The target is a 14 kDa transcription factor from Bacillota, or possibly one domain of it.

Target sequence: MKAGTITVPDTKRERCVILGEYIIDNEATVRSTAKVYGISKSTVHQDVTVRLAKVDPHLAGKVKEVLQKNKDERHIRGGLATKLKYQNGSK

Starting nanobody, numbered sequentially along the chain: QLQLVESGGGLVQAGGSMRLSCAASRNFKPVEWGWHRQAPGKQRELVAKIVLDTIDYADSVKGRFTISRDNTKNTVYLQMNSLKVEDTAVYYCAAEDIRTDDDYWGQGTQVTVSS

In silico complex, binder last:
Amino acid sequence: MKAGTITVPDTKRERCVILGEYIIDNEATVRSTAKVYGISKSTVHQDVTVRLAKVDPHLAGKVKEVLQKNKDERHIRGGLATKLKYQNGSK
Amino acid sequence: QLQLVESGGGLVQAGGSMRLSCAASRNFKPVEWGWHRQAPGKQRELVAKIVLDTIDYADSVKGRFTISRDNTKNTVYLQMNSLKVEDTAVYYCAAEDIRTDDDYWGQGTQVTVSS
Repeated sequence: MKAGTITVPDTKRERCVILGEYIIDNEATVRSTAKVYGISKSTVHQDVTVRLAKVDPHLAGKVKEVLQKNKDERHIRGGLATKLKYQNGSK
Repeated sequence: QLQLVESGGGLVQAGGSMRLSCAASRNFKPVEWGWHRQAPGKQRELVAKIVLDTIDYADSVKGRFTISRDNTKNTVYLQMNSLKVEDTAVYYCAAEDIRTDDDYWGQGTQVTVSS
């Protein structure tokens, strides 16, 4: 992948793979990925959830795991005190 | 909980220089660092930002201010040279985490440029 393609590629197939790999490599959210590439959040989301699943289901699975992890970490940060309050004792 | 803490502000004479620092309280992966300022009676404005390797400056500070970062120290800097009275403001550090969509702001540091 060339540095000259750090902007959005012309083909949606190539774009969804690039965005998916970026998300995996950086544990990035859709929002932060959109900011980096200068495209809309809805475009990133559709690329890595719908299009990527058709192009490379294995890569799409990895992306799904990262996005879920990011959601969980956001929830854990805000909910950590709640979990400790109810579950008292870490595993 | 991630906190941003600014330092380095104070009083400086016009034509002088000042360096602001902003350190995060723990490791994170910034997608963006930024410096903003708010002068008395004015709206807060962007001064400089880094998004990955792309740096942008407000026109009013180009050539005089330099934003830089040290990711190993979770710190962003603003070197301010050739300071003018018009640069007097509270300066705020801002950051966005690549992983969580959270936006963080510091408490602000006063920069006062006297003639």

All structures and binding outcomes here come from computation, not measurement.

## Position 96: tyrosine

Q: What does E96Y do in the nanobody's CDR3?

A: It is predicted to weaken binding, so the starting design remains the incumbent, the best so far. Glu96 forms salt bridges with target Arg31 and Lys35, whereas the mutant has no reliably modelled pose. Tyrosine removes the charge and adds a large ring, which may be hard to fit here.

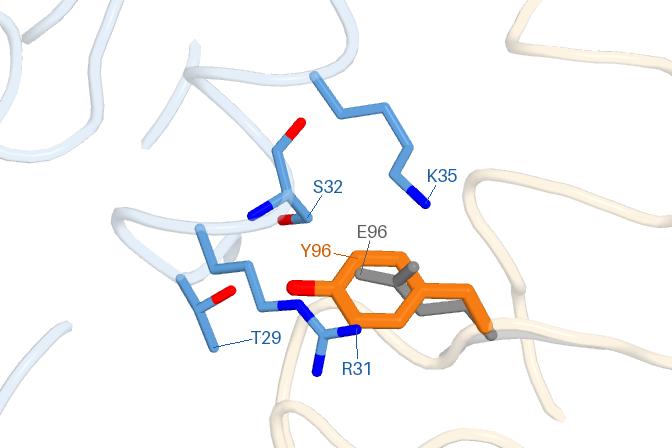
E96Y laid onto the earlier pose near target Arg31 and Lys35, with the old side chain gray, the new one orange and target residues blue. Here and below, any dashes link polar atoms that lie close in one sampled model; only those that persist from model to model count as bonds in the text.

## Position 54: arginine

Q: How does T54R in CDR2 fare?

A: Predicted affinity is higher, and this mutant becomes the incumbent. Thr54 has no lasting contact, but Arg54 hydrogen-bonds to the backbone of target Lys35 and Val36. Its long side chain probably suits the exposed carbonyls near this helix end. Binder Leu52 loses its packing against Val36 along the way.

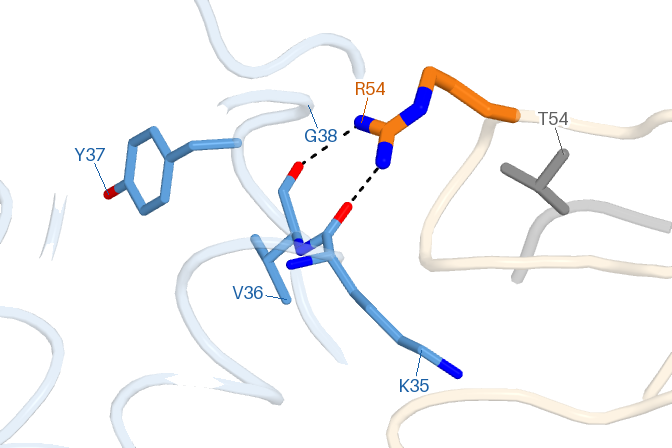
T54R beside target Lys35, Val36, Tyr37 and Gly38.

## Position 98: glutamate

Q: What happens when I98E adds a charge to CDR3?

A: Predicted binding is reduced, and the edit is dropped. Ile98 nestles against target Tyr22, Asn26, Ala28 and Ser32, while its backbone hydrogen-bonds to Thr29 and Ser32. With glutamate, no convincing pose emerges. Partly burying a charge in this pocket is likely to be costly.

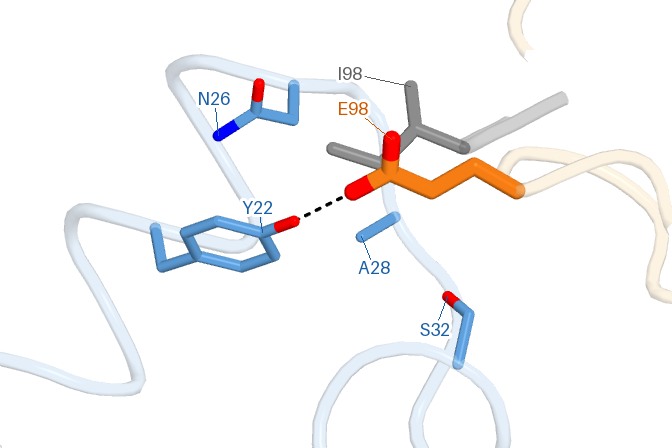
I98E among target Tyr22, Asn26, Ala28 and Ser32.

## Position 98: histidine

Q: And a ring at the same position, I98H?

A: This is also predicted to impair binding, so Ile98 stays. Isoleucine fits between target Tyr22, Asn26, Ala28 and Ser32, but the histidine mutant cannot be placed with confidence. A flat, polar ring seems a poor substitute for a branched hydrocarbon.

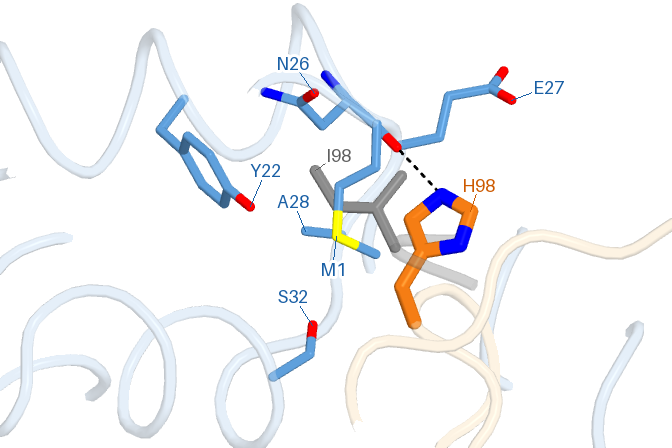
I98H with target Tyr22, Asn26, Ala28 and Ser32.

## Position 53: glutamate

Q: What comes of lengthening a CDR2 acid with D53E?

A: Predicted binding is essentially unchanged, and the incumbent keeps Asp53. Both side chains rest against target Gly4, so the extra reach finds no new partner.

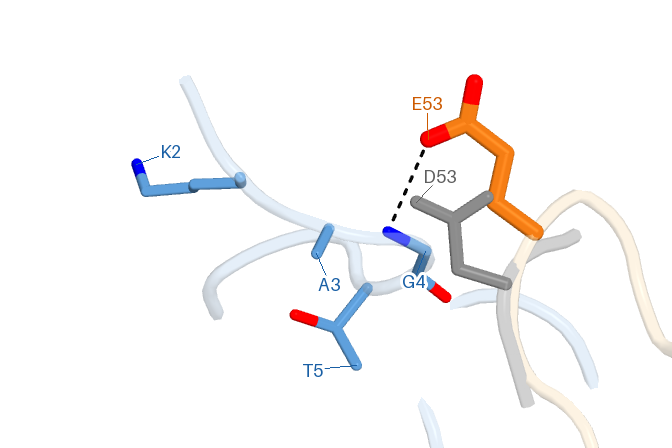
D53E alongside target Lys2, Ala3, Gly4 and Thr5.

## Position 98: valine

Q: How does trimming a carbon with I98V turn out?

A: Predicted affinity is about the same, and the edit is not kept. Val98 retains the backbone hydrogen bonds to target Thr29 and Ser32 but packs only against Ala28. This suggests that a nonpolar, branched side chain matters more than filling the whole pocket.

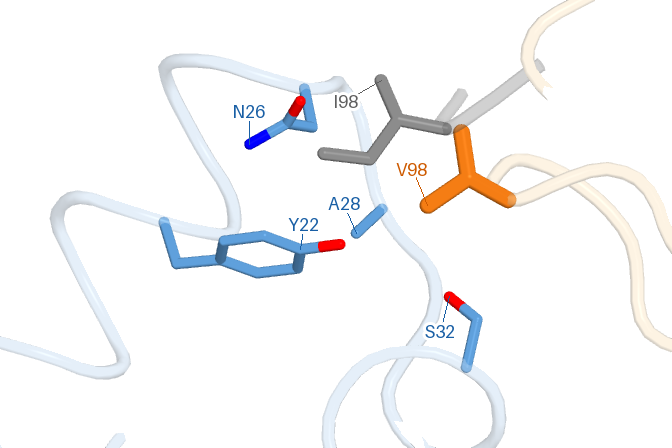
I98V facing target Tyr22, Asn26, Ala28 and Ser32.

## Position 102: glutamate

Q: What is the effect of D102E in CDR3?

A: It leaves predicted binding about level, so Asp102 remains. Aspartate both touches target Arg77 and forms a salt bridge with it, while glutamate only touches it. That bridge appears to contribute little, as is common for charge pairs exposed to water.

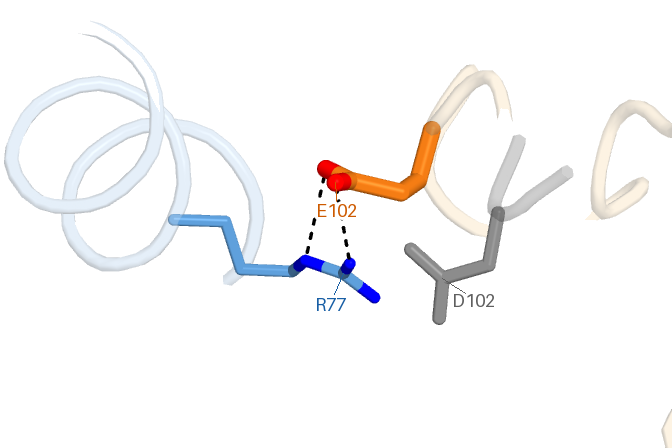
D102E next to target Arg77.

## Position 53: tryptophan

Q: What does a large aromatic, D53W, do in CDR2?

A: It is predicted to diminish binding and is set aside. Asp53 touches only target Gly4, whereas Trp53 spreads across Gly4, Thr5 and Ile6. Binder Thr100 also gains packing against target Arg77. These added contacts do not explain the result, a reminder that more contact need not help.

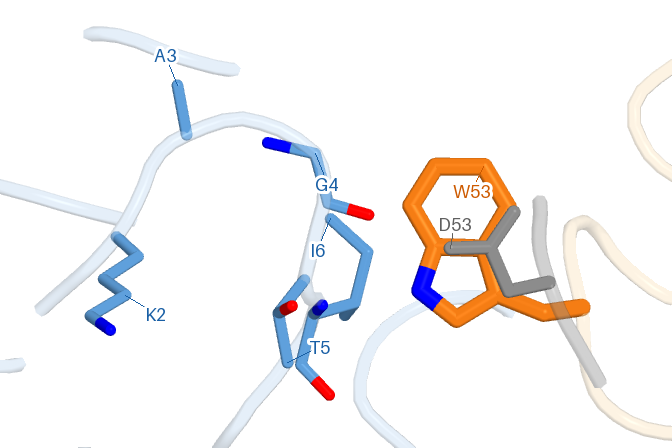
D53W along the target stretch from Lys2 to Ile6.

## Position 32: aspartate

Q: What follows from shortening a CDR1 acid with E32D?

A: Predicted binding is roughly unchanged, and Glu32 stays. Either acid forms a salt bridge with target Lys35. In the mutant, binder Val31 gains packing against that lysine, but binder Lys49 brings a like charge near it, and binder Asp101 loses its bridge to target Arg74. The gains and losses may cancel.

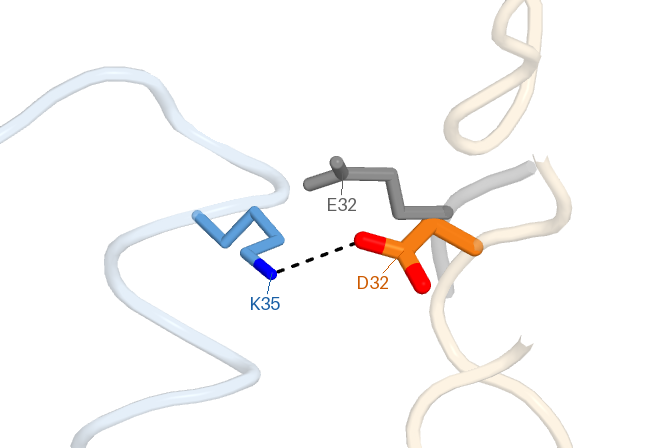
E32D opposite target Lys35.

## Position 99: histidine

Q: How does R99H in CDR3 compare with the incumbent?

A: Its predicted affinity is lower, so Arg99 is retained. Arginine lies against target Glu27, while the mutant yields no dependable pose. Histidine is shorter and mostly neutral, which probably suits this acidic neighbour less well.

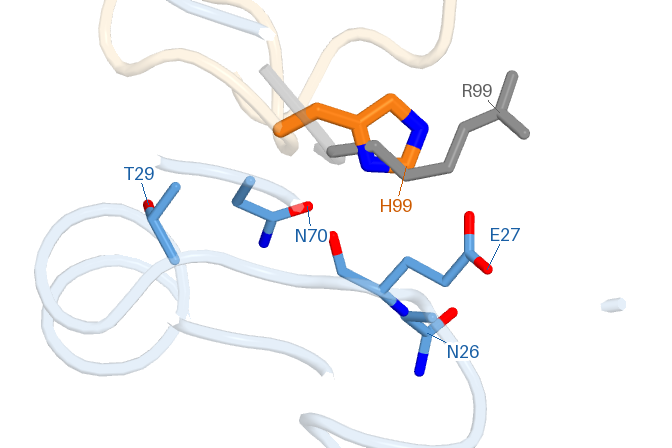
R99H near target Asn26, Glu27, Thr29 and Asn70.

## Position 103: glutamate

Q: What about D103E, further along CDR3?

A: The edit is predicted to improve binding and is carried forward. Asp103 only grazes target Arg31, and Glu103 has no persistent target contact. The benefit may be indirect, through the loop's shape: binder Arg99 gains a salt bridge with target Glu73, and binder Thr100 settles against target Arg77.

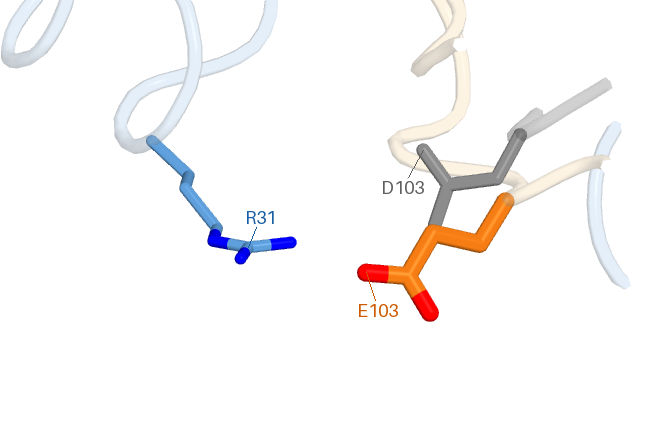
D103E shown with target Arg31.

## Position 96: isoleucine

Q: What happens when E96I swaps an acid for a branched hydrocarbon?

A: Predicted binding is improved, giving a new incumbent, T54R/E96I/D103E. The salt bridges to target Arg31 and Lys35 disappear, and Ile96 merely brushes Lys35, but binder Asp101 gains a hydrogen bond to target Ser32. Isoleucine may help position CDR3. Since the charge is dispensable here, tyrosine's earlier trouble more likely reflects size or shape.

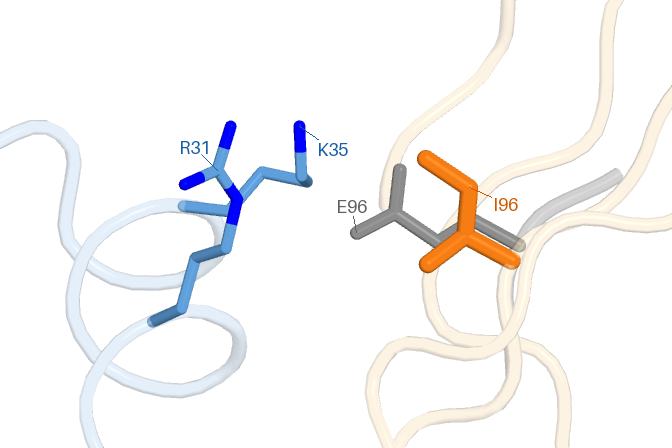
E96I beside target Arg31 and Lys35.

## Position 32: aspartate in a new background

Q: What does E32D do on the present incumbent?

A: This time it is predicted to weaken binding sharply, and it is rejected. The salt bridge to target Lys35 survives, while binder Asp53 loses a hydrogen bond to the backbone of target Gly4. That hardly explains so large a drop. With Glu96 gone, the reach of the acid at position 32 may matter more, though the incumbent has also acquired D103E since the earlier test.

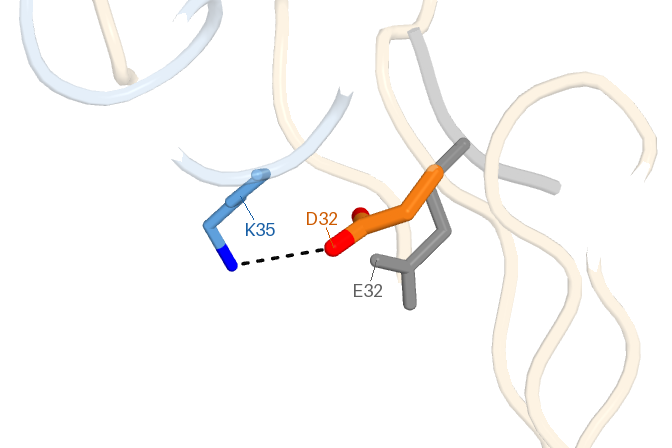
E32D with target Lys35.

## Position 52: glycine

Q: What is the result of removing a CDR2 side chain with L52G?

A: It is predicted to boost binding, and the edit joins the incumbent. Leu52 leans on target Met1 and Ile6, whereas Gly52 just skims Val36. Binder Val31 also loses its packing on target Lys35, and binder Asp53 its hydrogen bond to target Gly4. The contacts do not account for the gain; perhaps glycine relieves strain in the turn.

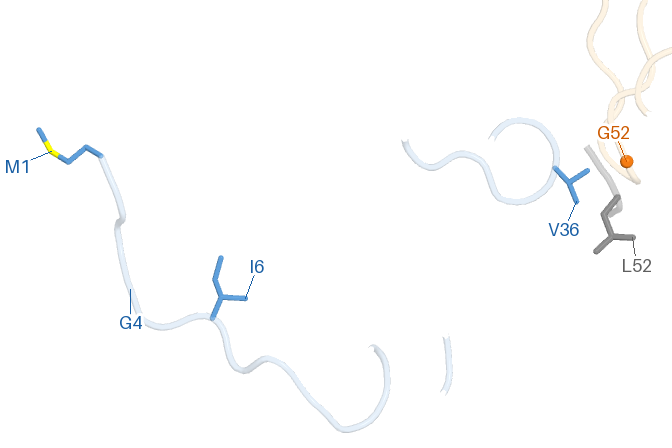
L52G amid target Met1, Gly4, Ile6 and Val36.

## Position 101: tyrosine

Q: How does the design respond to D101Y in CDR3?

A: Predicted affinity is far lower, so Asp101 stays. The aspartate hydrogen-bonds to target Thr29 and Ser32, packs against Thr29 and Arg31, and forms a salt bridge with Arg74. No trustworthy pose is found for the mutant. A bulky, neutral ring probably cannot reproduce this compact polar network.

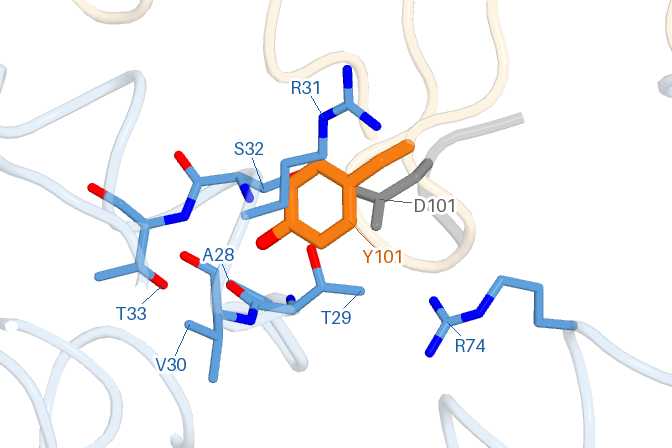
D101Y laid onto the earlier pose near target Thr29, Arg31, Ser32 and Arg74.

## Position 26: glutamate

Q: What does reversing a CDR1 charge with R26E do?

A: Predicted affinity barely moves, and the incumbent keeps Arg26. That arginine sits near the like-charged target Arg77. Glu26 removes the pairing but finds no stable partner, while binder Thr100 gains a hydrogen bond to Arg77. The repulsion is presumably mild.

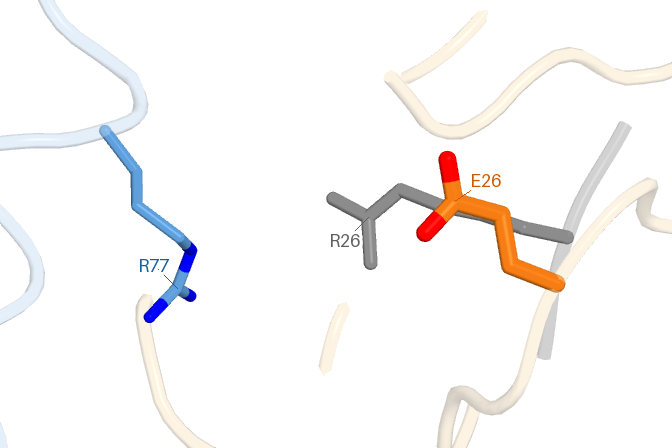
R26E shown with target Arg77.

## Position 99: tyrosine

Q: Where does R99Y leave the design?

A: Predicted binding is greatly reduced, and the edit is discarded. Arg99 rests on target Glu27, but the tyrosine mutant has no well-defined pose. Together with the histidine result, this suggests a preference for a flexible, positive side chain over a ring.

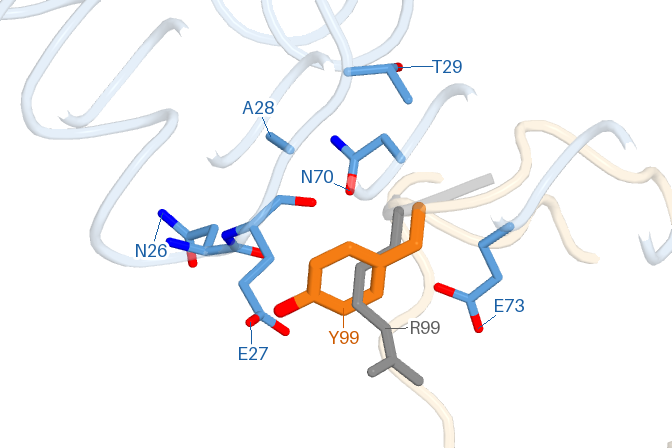
R99Y laid onto the earlier pose near target Glu27, Asn70 and Glu73.

## Position 98: glutamine

Q: How does a neutral amide fare, in I98Q?

A: It is predicted to impair binding severely, so Ile98 is kept. Gln98 hydrogen-bonds to target Tyr22 and the backbone of Asn26, and its own backbone still engages Thr29 and Ser32, but isoleucine's packing is gone. Elsewhere, binder Val31 gains contact with target Lys35, and binder Asp101 loses its bond to Ser32. New hydrogen bonds apparently cannot replace the nonpolar fit.

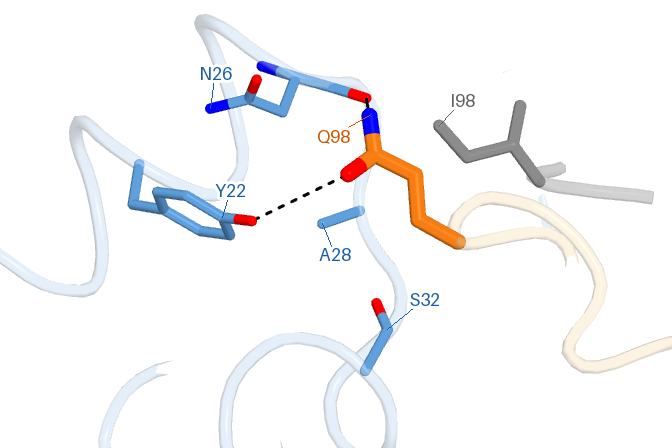
I98Q among target Tyr22, Asn26, Ala28 and Ser32.

## What this target wants

The best design overall is L52G/T54R/E96I/D103E, with a confidently modelled interface and far higher predicted affinity than the start.

Final sequence: QLQLVESGGGLVQAGGSMRLSCAASRNFKPVEWGWHRQAPGKQRELVAKIVGDRIDYADSVKGRFTISRDNTKNTVYLQMNSLKVEDTAVYYCAAIDIRTDDEYWGQGTQVTVSS

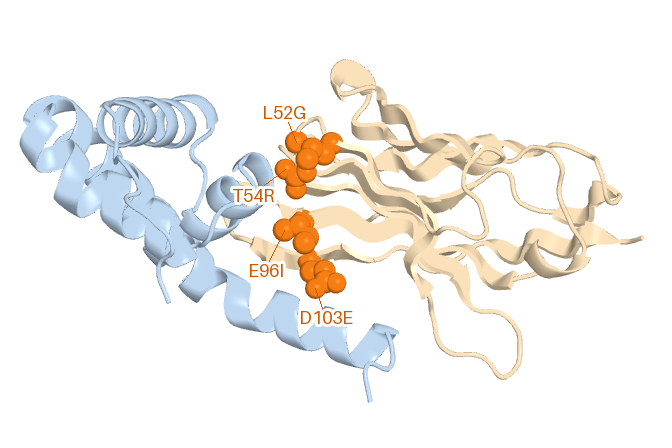
The final complex, with the target pale blue, the binder pale orange and side chains that differ from the start as orange spheres.

The predictions favor an interface centred on CDR3. Binder position 98 needs a branched, nonpolar side chain, isoleucine or valine, for the pocket formed by target Tyr22, Asn26, Ala28 and Ser32. Arginine is preferred at 99, beside target Glu27. Aspartate at 101 ties the loop to target Thr29, Arg31, Ser32 and Arg74.

Around that core, they favor arginine at binder position 54 to reach the backbone of target Lys35 and Val36, and glutamate at 32 to pair with Lys35. The binder's Gly52, Ile96 and Glu103 are each predicted to strengthen binding despite little direct contact, possibly by shaping the loops. Glutamate at 26, 53 or 102 makes little difference.

The predictions argue against polar or charged side chains at 98, and against the rings tried at 53, 96, 99 and 101. They also caution against trusting a neutral edit in a new background: E32D is harmless in one incumbent and sharply lowers predicted affinity in another.